# Tuning a nanobody against a DUF1871 family protein

We begin with a 113-residue nanobody that the model cannot place confidently on its target, a DUF1871 family protein from Clostridiaceae. All structures and effects described here are computed predictions, unverified by experiment.

Target: MREILDFNTVKKHIDEWDPIDLLAFCPNDEYDGESRMIVDSFHKENDLGKLIYNIFRESFGESTFRKSLEECNQVAQKIMKSIKDLKYKIR

Starting design: DVQLVESGGGLVQPGGSLRLSCAASESISSIYILAWYRQGPGEQRELVAVIFKYGTAYYADSVKGRFTISRDNAKNMVYLLMSNLRPEDTAVYYCNRLNGEPWGQGTQVTVSS

Modelled complex:
């Protein structure tokens, strides 16, 4: 496998999550930068939930991004399940 | 807590202009997204405009091309320049961080001939 996380899968879950309530008001690609950073930064040695947490805190700051690490862990589990389900169903 | 105080509202004729101001009690330079909201008579509060830390702004469809949000981090101010005002713009206008609390008293804008 060339990449661990599929960008479109990450984007789907991040956009559905919409952690700062932007997408009803801002363009649908407003989180694409963060989704790209998640995909590009994730390694087998990382914790995906903590990676998501750190990326959003860096992008938006603590006063704007208020989701907990536990919520980021839940989003990470959904992403990883979707990646695994896609691989198994195709192969 | 950042306290935000709105001012600059008033009575204006259709087609007129107003500039609203929002004074912050603390530095806004670290606040990534600041916003103007409005609430018309009998309506829910709605988001009108947002401005990101580095200047990118987005607007509700109903005000695009007529309203301009700006921020002055050095003066701890947020502004809303309203042009070509219409009766449906009549509302109490509020400034806040995106999804923030508490709400200030707002400033009344009334557009009437």
């Amino acid at each position: 496998m060339r990449e661990i996380l599929d960008f479109n899968t990450v984007k789907k879950h991040i956009d559905e999550w919409d952690p700062i309530d932007l997408l009803a008001f801002c363009p649908n690609d407003e989180y694409d930068g963060e989704s790209r950073m998640i995909v590009d930064s994730f390694h087998k040695e990382n914790d995906l939930g903590k990676l998501i947490y750190n990326i959003f805190r860096e992008s938006f700051g603590e006063s704007t991004f208020r989701k907990s690490l536990e919520e980021c862990n839940q989003v990470a589990q959904k992403i990883m399940k979707s990646i695994k389900d896609l691989k198994y169903k195709i192969r | 807590d950042v306290q935000l105080v709105e001012s600059g509202g008033g009575l204006v004729q259709p087609g007129g202009s107003l500039r609203l101001s929002c004074a912050a009690s603390e530095s806004i330079s670290s606040i990534y997204i600041l916003a103007w909201y409005r609430q018309g008579p009998g309506e829910q509060r709605e988001l009108v405009a947002v401005i990101f830390k580095y200047g990118t702004a987005y607007y509700a469809d109903s005000v695009k091309g007529r309203f301009t949000i700006s921020r002055d981090n050095a003066k701890n101010m947020v502004y809303l320049l309203m042009s070509n005002l219409r009766p449906e713009d009549t509302a109490v206008y509020y400034c806040n961080r995106l999804n923030g609390e508490p709400w200030g008293q707002g400033t009344q804008v009334t557009v009437s001939s």

Numbering runs sequentially along each chain, rather than by an antibody scheme. Each candidate is built from and compared with the reference, the best design so far.

## Y32P/I33L

Does Y32P/I33L, in CDR1, raise, lower or preserve binding?

Prediction: It lowers it. Neither design settles into a reliable pose, so contacts cannot tell us why. The starting design remains the reference.

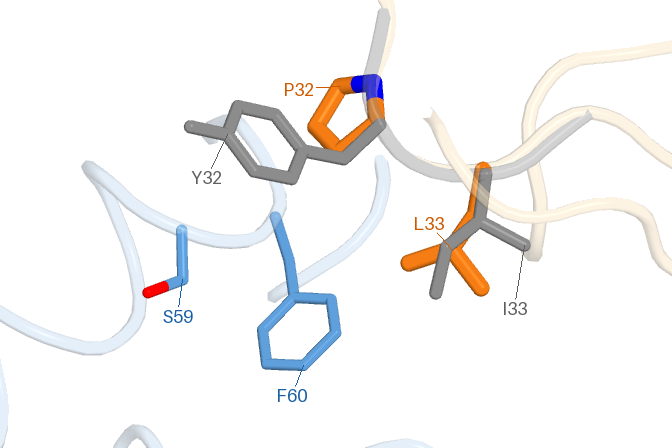
Y32P/I33L near target Ser59 and Phe60, with the old binder overlaid on the new pose, old side chains gray, new ones orange and target residues blue. Each close-up shows one of several predicted models, with close polar atoms joined by dashes; the text follows the consensus of the predictions, so the two can differ.

## Y58V

How would Y58V, in CDR2, alter engagement with the target?

Prediction: It weakens engagement. Valine gives up an aromatic ring and a hydroxyl, but with both poses uncertain we cannot name a lost contact. We keep Tyr58.

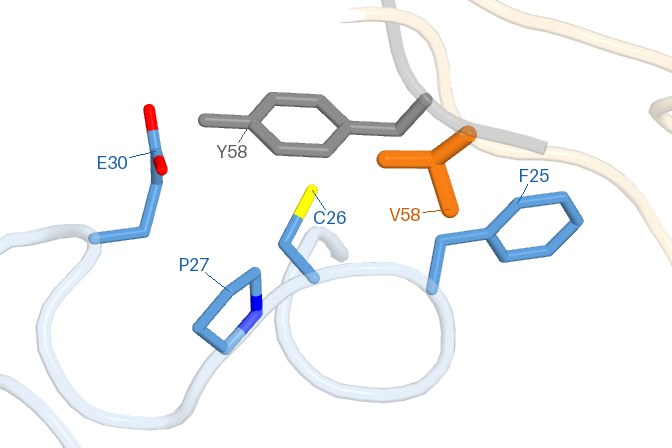
Y58V beside target Phe25, Cys26, Pro27 and Glu30.

## Y32G/L98Y

Does Y32G/L98Y affect how the nanobody binds?

Prediction: It seems to: binding improves. A credible pose appears. In CDR1, the backbone of Gly32 hydrogen-bonds to target Thr64 and the backbone of target Phe60. In CDR3, Tyr98 lies against the target's Ile20–Leu22 loop and hydrogen-bonds to the Asp21 backbone. We cannot divide the credit, and both changes enter the reference.

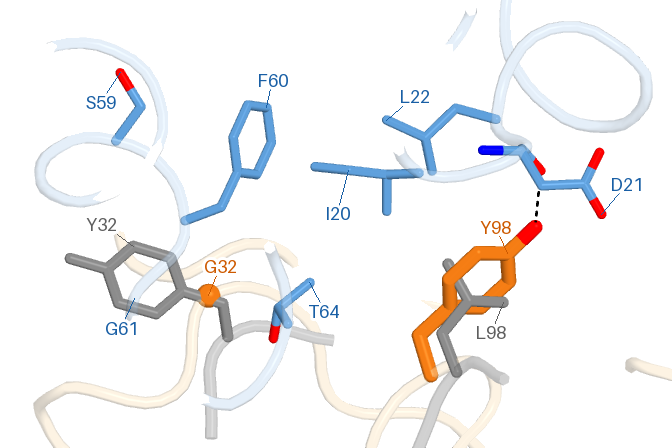
Y32G/L98Y with target Ile20, Asp21, Leu22, Phe60 and Thr64.

## V50L

Should we worry that V50L might wreck binding?

Prediction: No, it seems to leave binding about the same. Val50 in CDR2 rests against target Phe25. The longer leucine also reaches target Cys26, without a clear benefit, so valine stays.

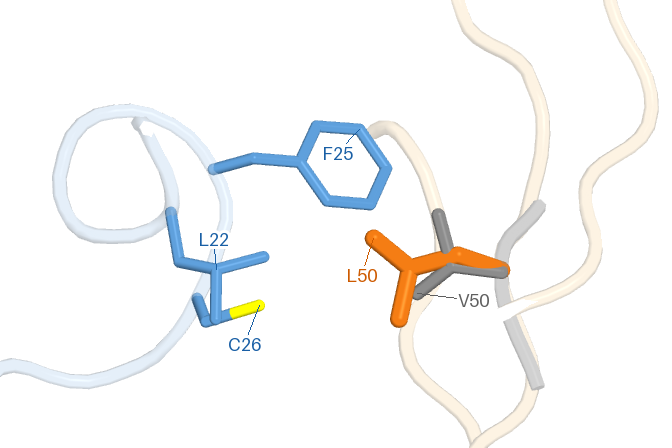
V50L near target Leu22, Phe25 and Cys26.

## F52Y

Will F52Y strengthen, weaken or preserve binding?

Prediction: It weakens it greatly. Phe52 in CDR2 nestles among target Leu22, Cys26, Glu30 and Phe60, whereas the tyrosine version has no dependable pose. This largely nonpolar site may lack room or a bonding partner for the added hydroxyl. We keep Phe52.

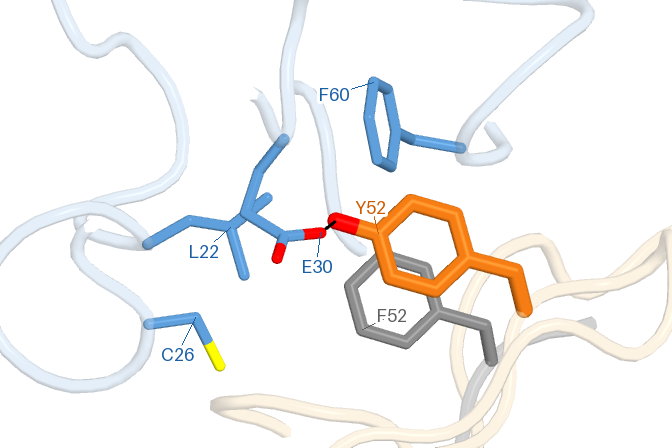
F52Y among target Leu22, Cys26, Glu30 and Phe60.

## G32P/G100A

What would G32P/G100A do to engagement?

Prediction: It weakens it. Gly32 makes its backbone hydrogen bonds, and Gly100 in CDR3 grazes target Arg66. With both replaced, the pose becomes uncertain. Either change, or their combination, could be responsible, and the reference stands.

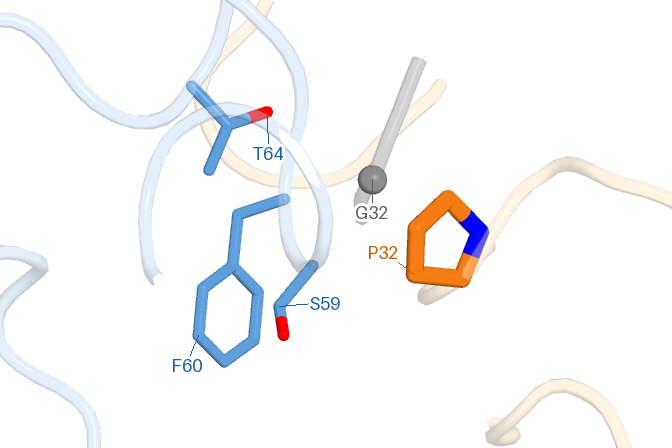
G32P near target Ser59, Phe60 and Thr64.

## G32D

Does G32D make a difference to binding?

Prediction: It seems to: binding weakens. Glycine's bonds to target Phe60 and Thr64 give way to an unresolved pose. Perhaps a short, charged side chain is costly so near the Phe60 ring. Gly32 stays.

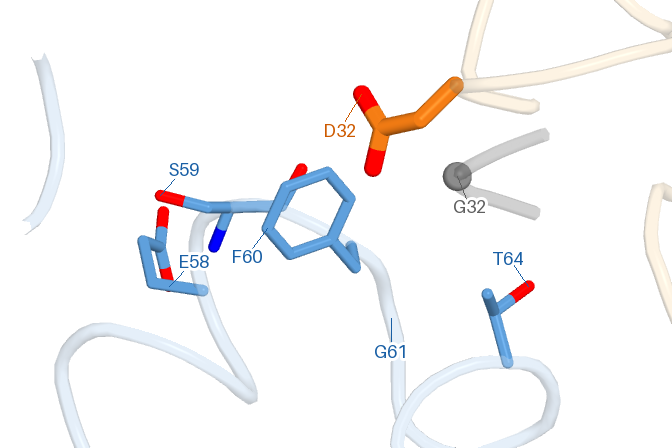
G32D near target Glu58, Ser59, Phe60 and Thr64.

## R97Q/G100A

Is R97Q/G100A a threat to binding?

Prediction: No, it should enhance it. Arg97 in CDR3 holds a positive charge near target Arg66. Neutral Gln97 hydrogen-bonds to target Ser63 instead, while Ala100 brushes Arg66 much as glycine does. Relief of repulsion is plausible, though this pair cannot isolate it. Both changes join the reference.

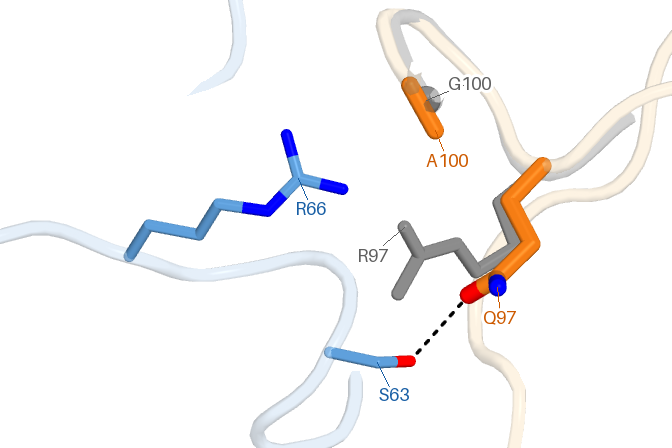
R97Q/G100A with target Ser63 and Arg66.

## G32P/Y98L

Does binding rise, fall or hold with G32P/Y98L?

Prediction: It falls sharply. The reference uses the Gly32 backbone at target Phe60 and Thr64, and Tyr98 at the target's Ile20–Leu22 loop. This candidate cannot be placed reliably. Leucine lacks tyrosine's ring and hydroxyl, but two positions differ, so the cause is open. We keep neither change.

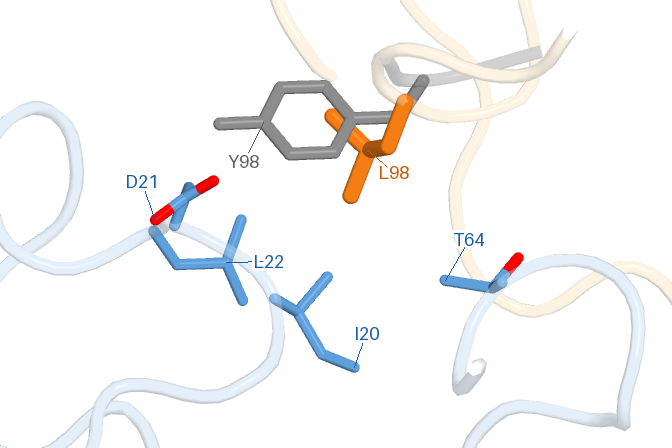
Y98L beside target Ile20, Asp21, Leu22 and Thr64.

## G32L/Y58E

How does engagement respond to G32L/Y58E?

Prediction: It weakens greatly. Tyr58 covers target Phe25, Cys26 and Pro27 and hydrogen-bonds to target Glu30. Glutamate could repel Glu30, and leucine could disturb the Gly32 backbone bonds, but no trustworthy pose remains to check. The reference stands.

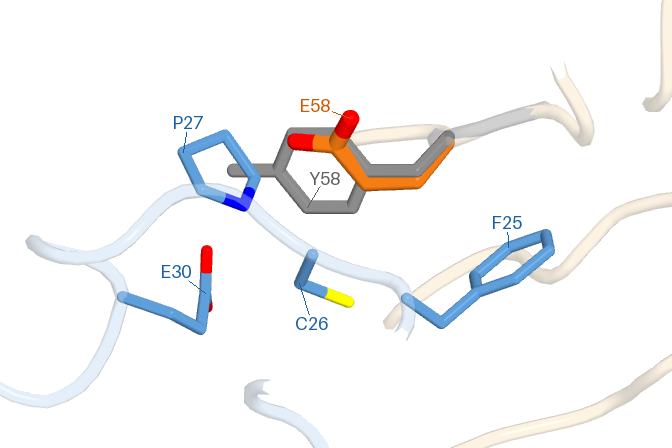
Y58E overlaid on the earlier pose, with target Phe25, Cys26, Pro27 and Glu30.

## Y58K

Does Y58K have any effect on binding?

Prediction: It seems to: binding weakens drastically. Lysine could in principle pair with target Glu30, yet the pose loses definition. Charge apparently cannot replace a broad ring lying across target Phe25–Pro27. Tyr58 stays.

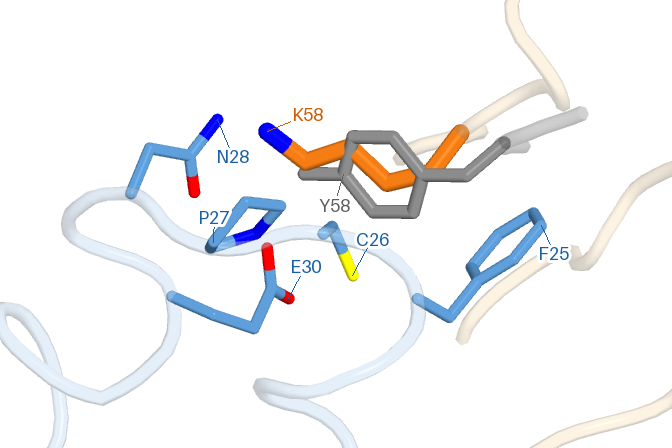
Y58K near target Phe25, Cys26, Pro27 and Glu30.

## I33L/Y98L

Should I33L/Y98L concern us?

Prediction: Yes, binding should worsen greatly. Ile33 fits against target Leu22, Phe60 and Thr64, and Tyr98 also contacts Leu22. With leucine at both positions, no convincing pose survives. Reshaping both contacts around Leu22 may be too much, though their shares are unknown. We discard the pair.

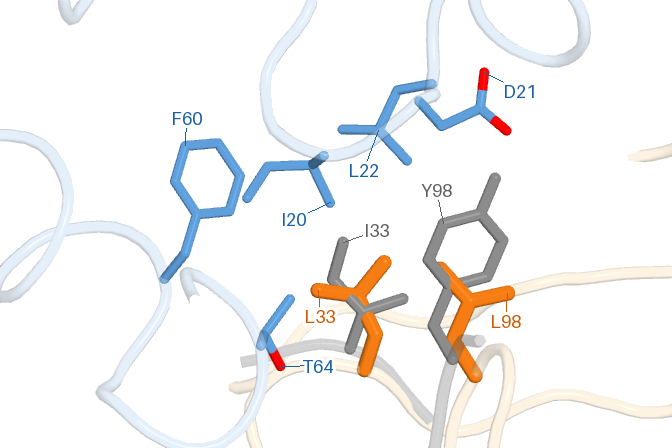
I33L/Y98L with target Ile20, Asp21, Leu22, Phe60 and Thr64.

## G32L/Y58N

Will G32L/Y58N raise binding, lower it or preserve it?

Prediction: It lowers it greatly. The contacts of Gly32 and Tyr58 give way to an uncertain pose. Asparagine can hydrogen-bond but is probably too small to cover target Phe25–Pro27, although Leu32 may also contribute. The reference stands.

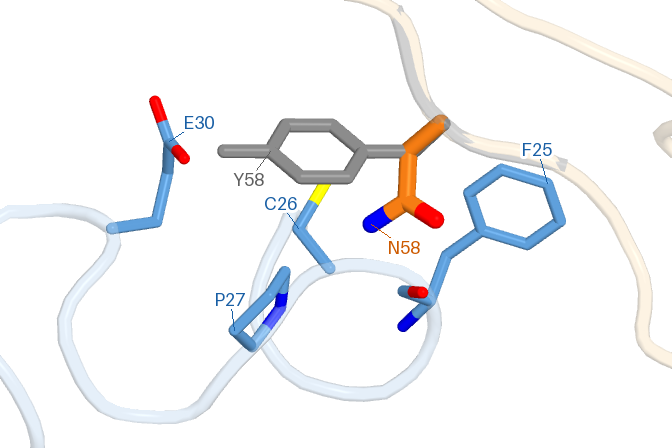
Y58N overlaid on the earlier pose, with target Phe25, Cys26, Pro27 and Glu30.

## Y98H

How would Y98H alter engagement?

Prediction: It weakens it severely. The model no longer places the nanobody with confidence. Histidine is aromatic but shorter and more polar, so it may be unable both to cover target Ile20 and Leu22 and to reach the Asp21 backbone. Tyr98 stays.

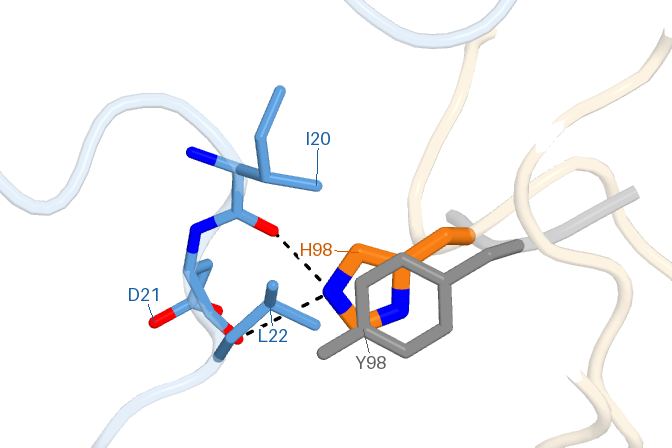
Y98H beside target Ile20, Asp21 and Leu22.

## F52L/Y58I

Does F52L/Y58I influence binding?

Prediction: It seems to: binding weakens greatly. Both original rings contact target Cys26 and Glu30, and without them the pose is unreliable. Hydrophobic character alone appears insufficient for this pair of positions. We keep both rings.

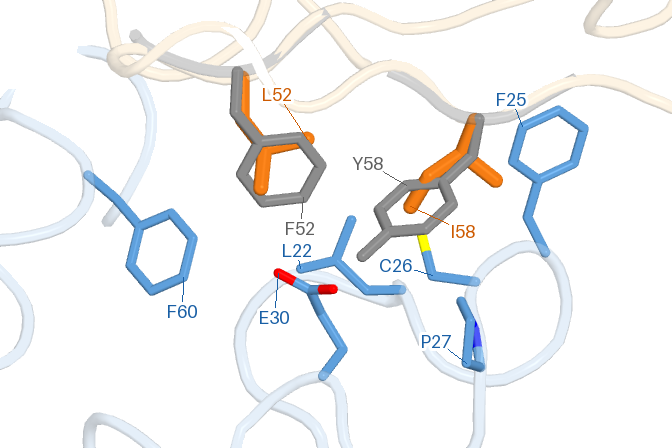
F52L/Y58I overlaid on the earlier pose, with target Leu22, Phe25, Cys26, Pro27, Glu30 and Phe60.

## G32P

Should we fear that G32P will spoil binding?

Prediction: No, it should enhance it. Pro32 trades glycine's backbone bonds for packing against target Phe60, and the interface shifts. Tyr98 gains hydrogen bonds to the target's Ile20 backbone and Thr64, and Asn99 bonds to the Thr64 backbone. Meanwhile Ile33 leaves target Thr64, Phe52 leaves target Phe60, and Lys53 loses its bond to the target's Glu58 backbone.

Compare the earlier candidates. G32P/G100A differs from this one only in having Arg97, and G32P/Y98L only in having Leu98. Both fare poorly, which suggests that Gln97 and Tyr98 each matter alongside proline. Pro32 enters the reference.

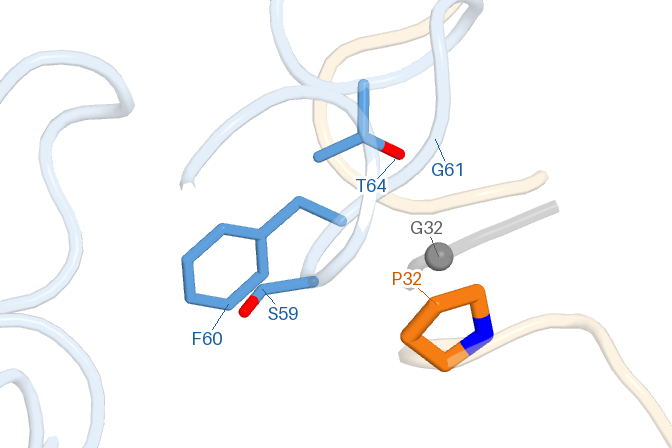
G32P with target Ser59, Phe60, Gly61 and Thr64.

## P32Q/V50L

Does P32Q/V50L increase, decrease or maintain binding?

Prediction: It increases it. Gln32 leans on target Phe60 as proline does. Leu50 extends valine's contact with target Phe25 to Cys26, while Phe52 loses touch with target Leu22. V50L alone makes little difference in the earlier design, but the surroundings now differ, so neither change earns sole credit. Both join the reference.

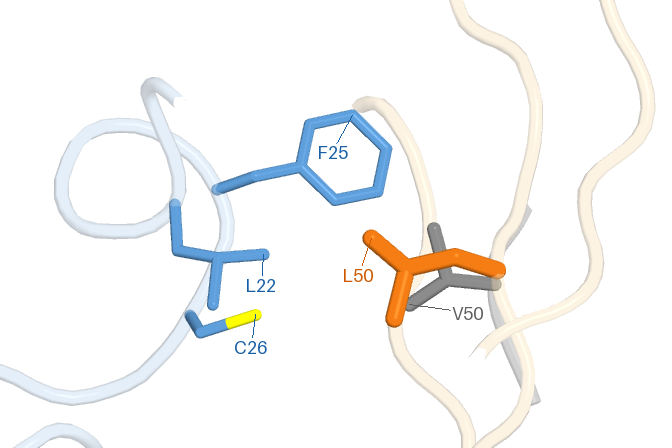
V50L near target Leu22, Phe25 and Cys26.

## Q97R/A100G

What happens to engagement with Q97R/A100G?

Prediction: It weakens greatly. Gln97 lightly contacts target Ser63 and Thr64, whereas arginine brushes only Ser63. Ala100 rests on Ser63, whereas glycine just skims target Arg66. Tyr98 and Asn99 lose their bonds to target Thr64, and Phe52 leaves target Cys26, although Tyr58 regains its bond to target Glu30. Gln97 and Ala100 may together hold CDR3 in position, and we keep them.

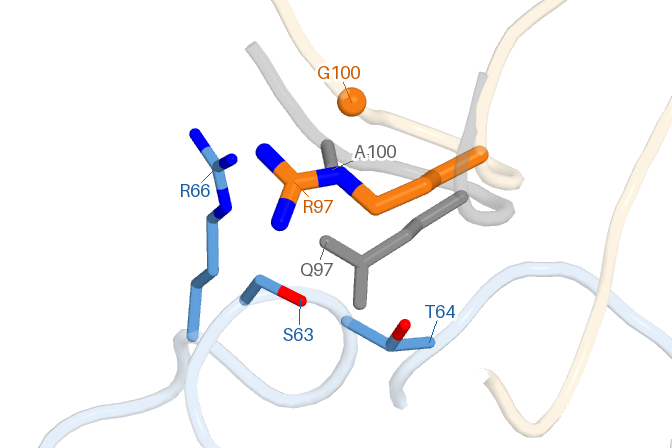
Q97R/A100G with target Ser63, Thr64 and Arg66.

## S30G

Does S30G affect binding?

Prediction: It doesn't appear to. Neither serine nor glycine at this CDR1 position makes lasting contact with the target. Ser30 stays.

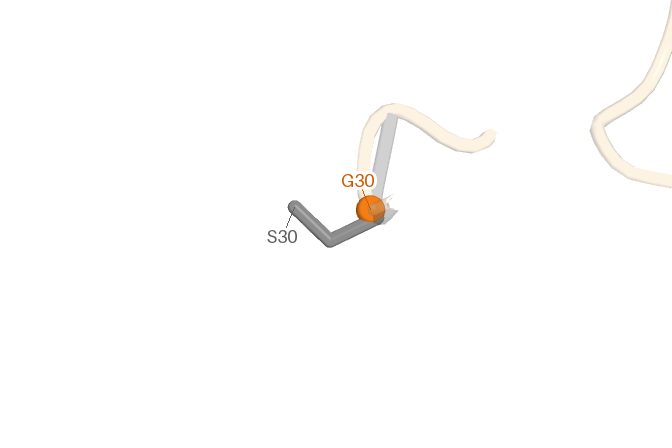
S30G, with no target residue close enough to draw.

## What this target wants

The best design is the P32Q/V50L candidate, which carries Y32Q/V50L/R97Q/L98Y/G100A relative to the start. Its predicted binding is far better, though the modelled interface is only moderately confident.

Final design: DVQLVESGGGLVQPGGSLRLSCAASESISSIQILAWYRQGPGEQRELVALIFKYGTAYYADSVKGRFTISRDNAKNMVYLLMSNLRPEDTAVYYCNQYNAEPWGQGTQVTVSS

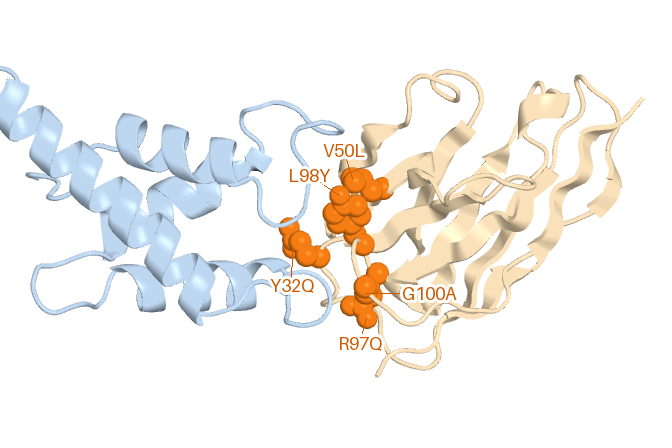
The final complex, with the target pale blue, the binder pale orange and side chains that differ from the start as orange spheres.

The predictions favor aromatic side chains at three binder positions. Tyr98 covers target Ile20 and Leu22 and hydrogen-bonds to the Ile20 and Asp21 backbone. Phe52 meets target Cys26 and Glu30, and Tyr58 spans target Phe25–Pro27. Nonpolar Leu50 and framework residues Leu47 and Ala60 also surround target Phe25.

In CDR1, Gln32 and Ile33 contact target Phe60, with Ile33 also reaching target Leu22. Position 32 accepts glycine, proline or glutamine, depending on the rest of the binder. In CDR3, the predictions favor neutral Gln97 together with Ala100, which rests on target Ser63, while Tyr98 and Asn99 hydrogen-bond to target Thr64.

They argue against aspartate at binder position 32, an added hydroxyl at 52, smaller or charged replacements at 58, histidine or leucine at 98, and arginine at 97, near the target's Arg66.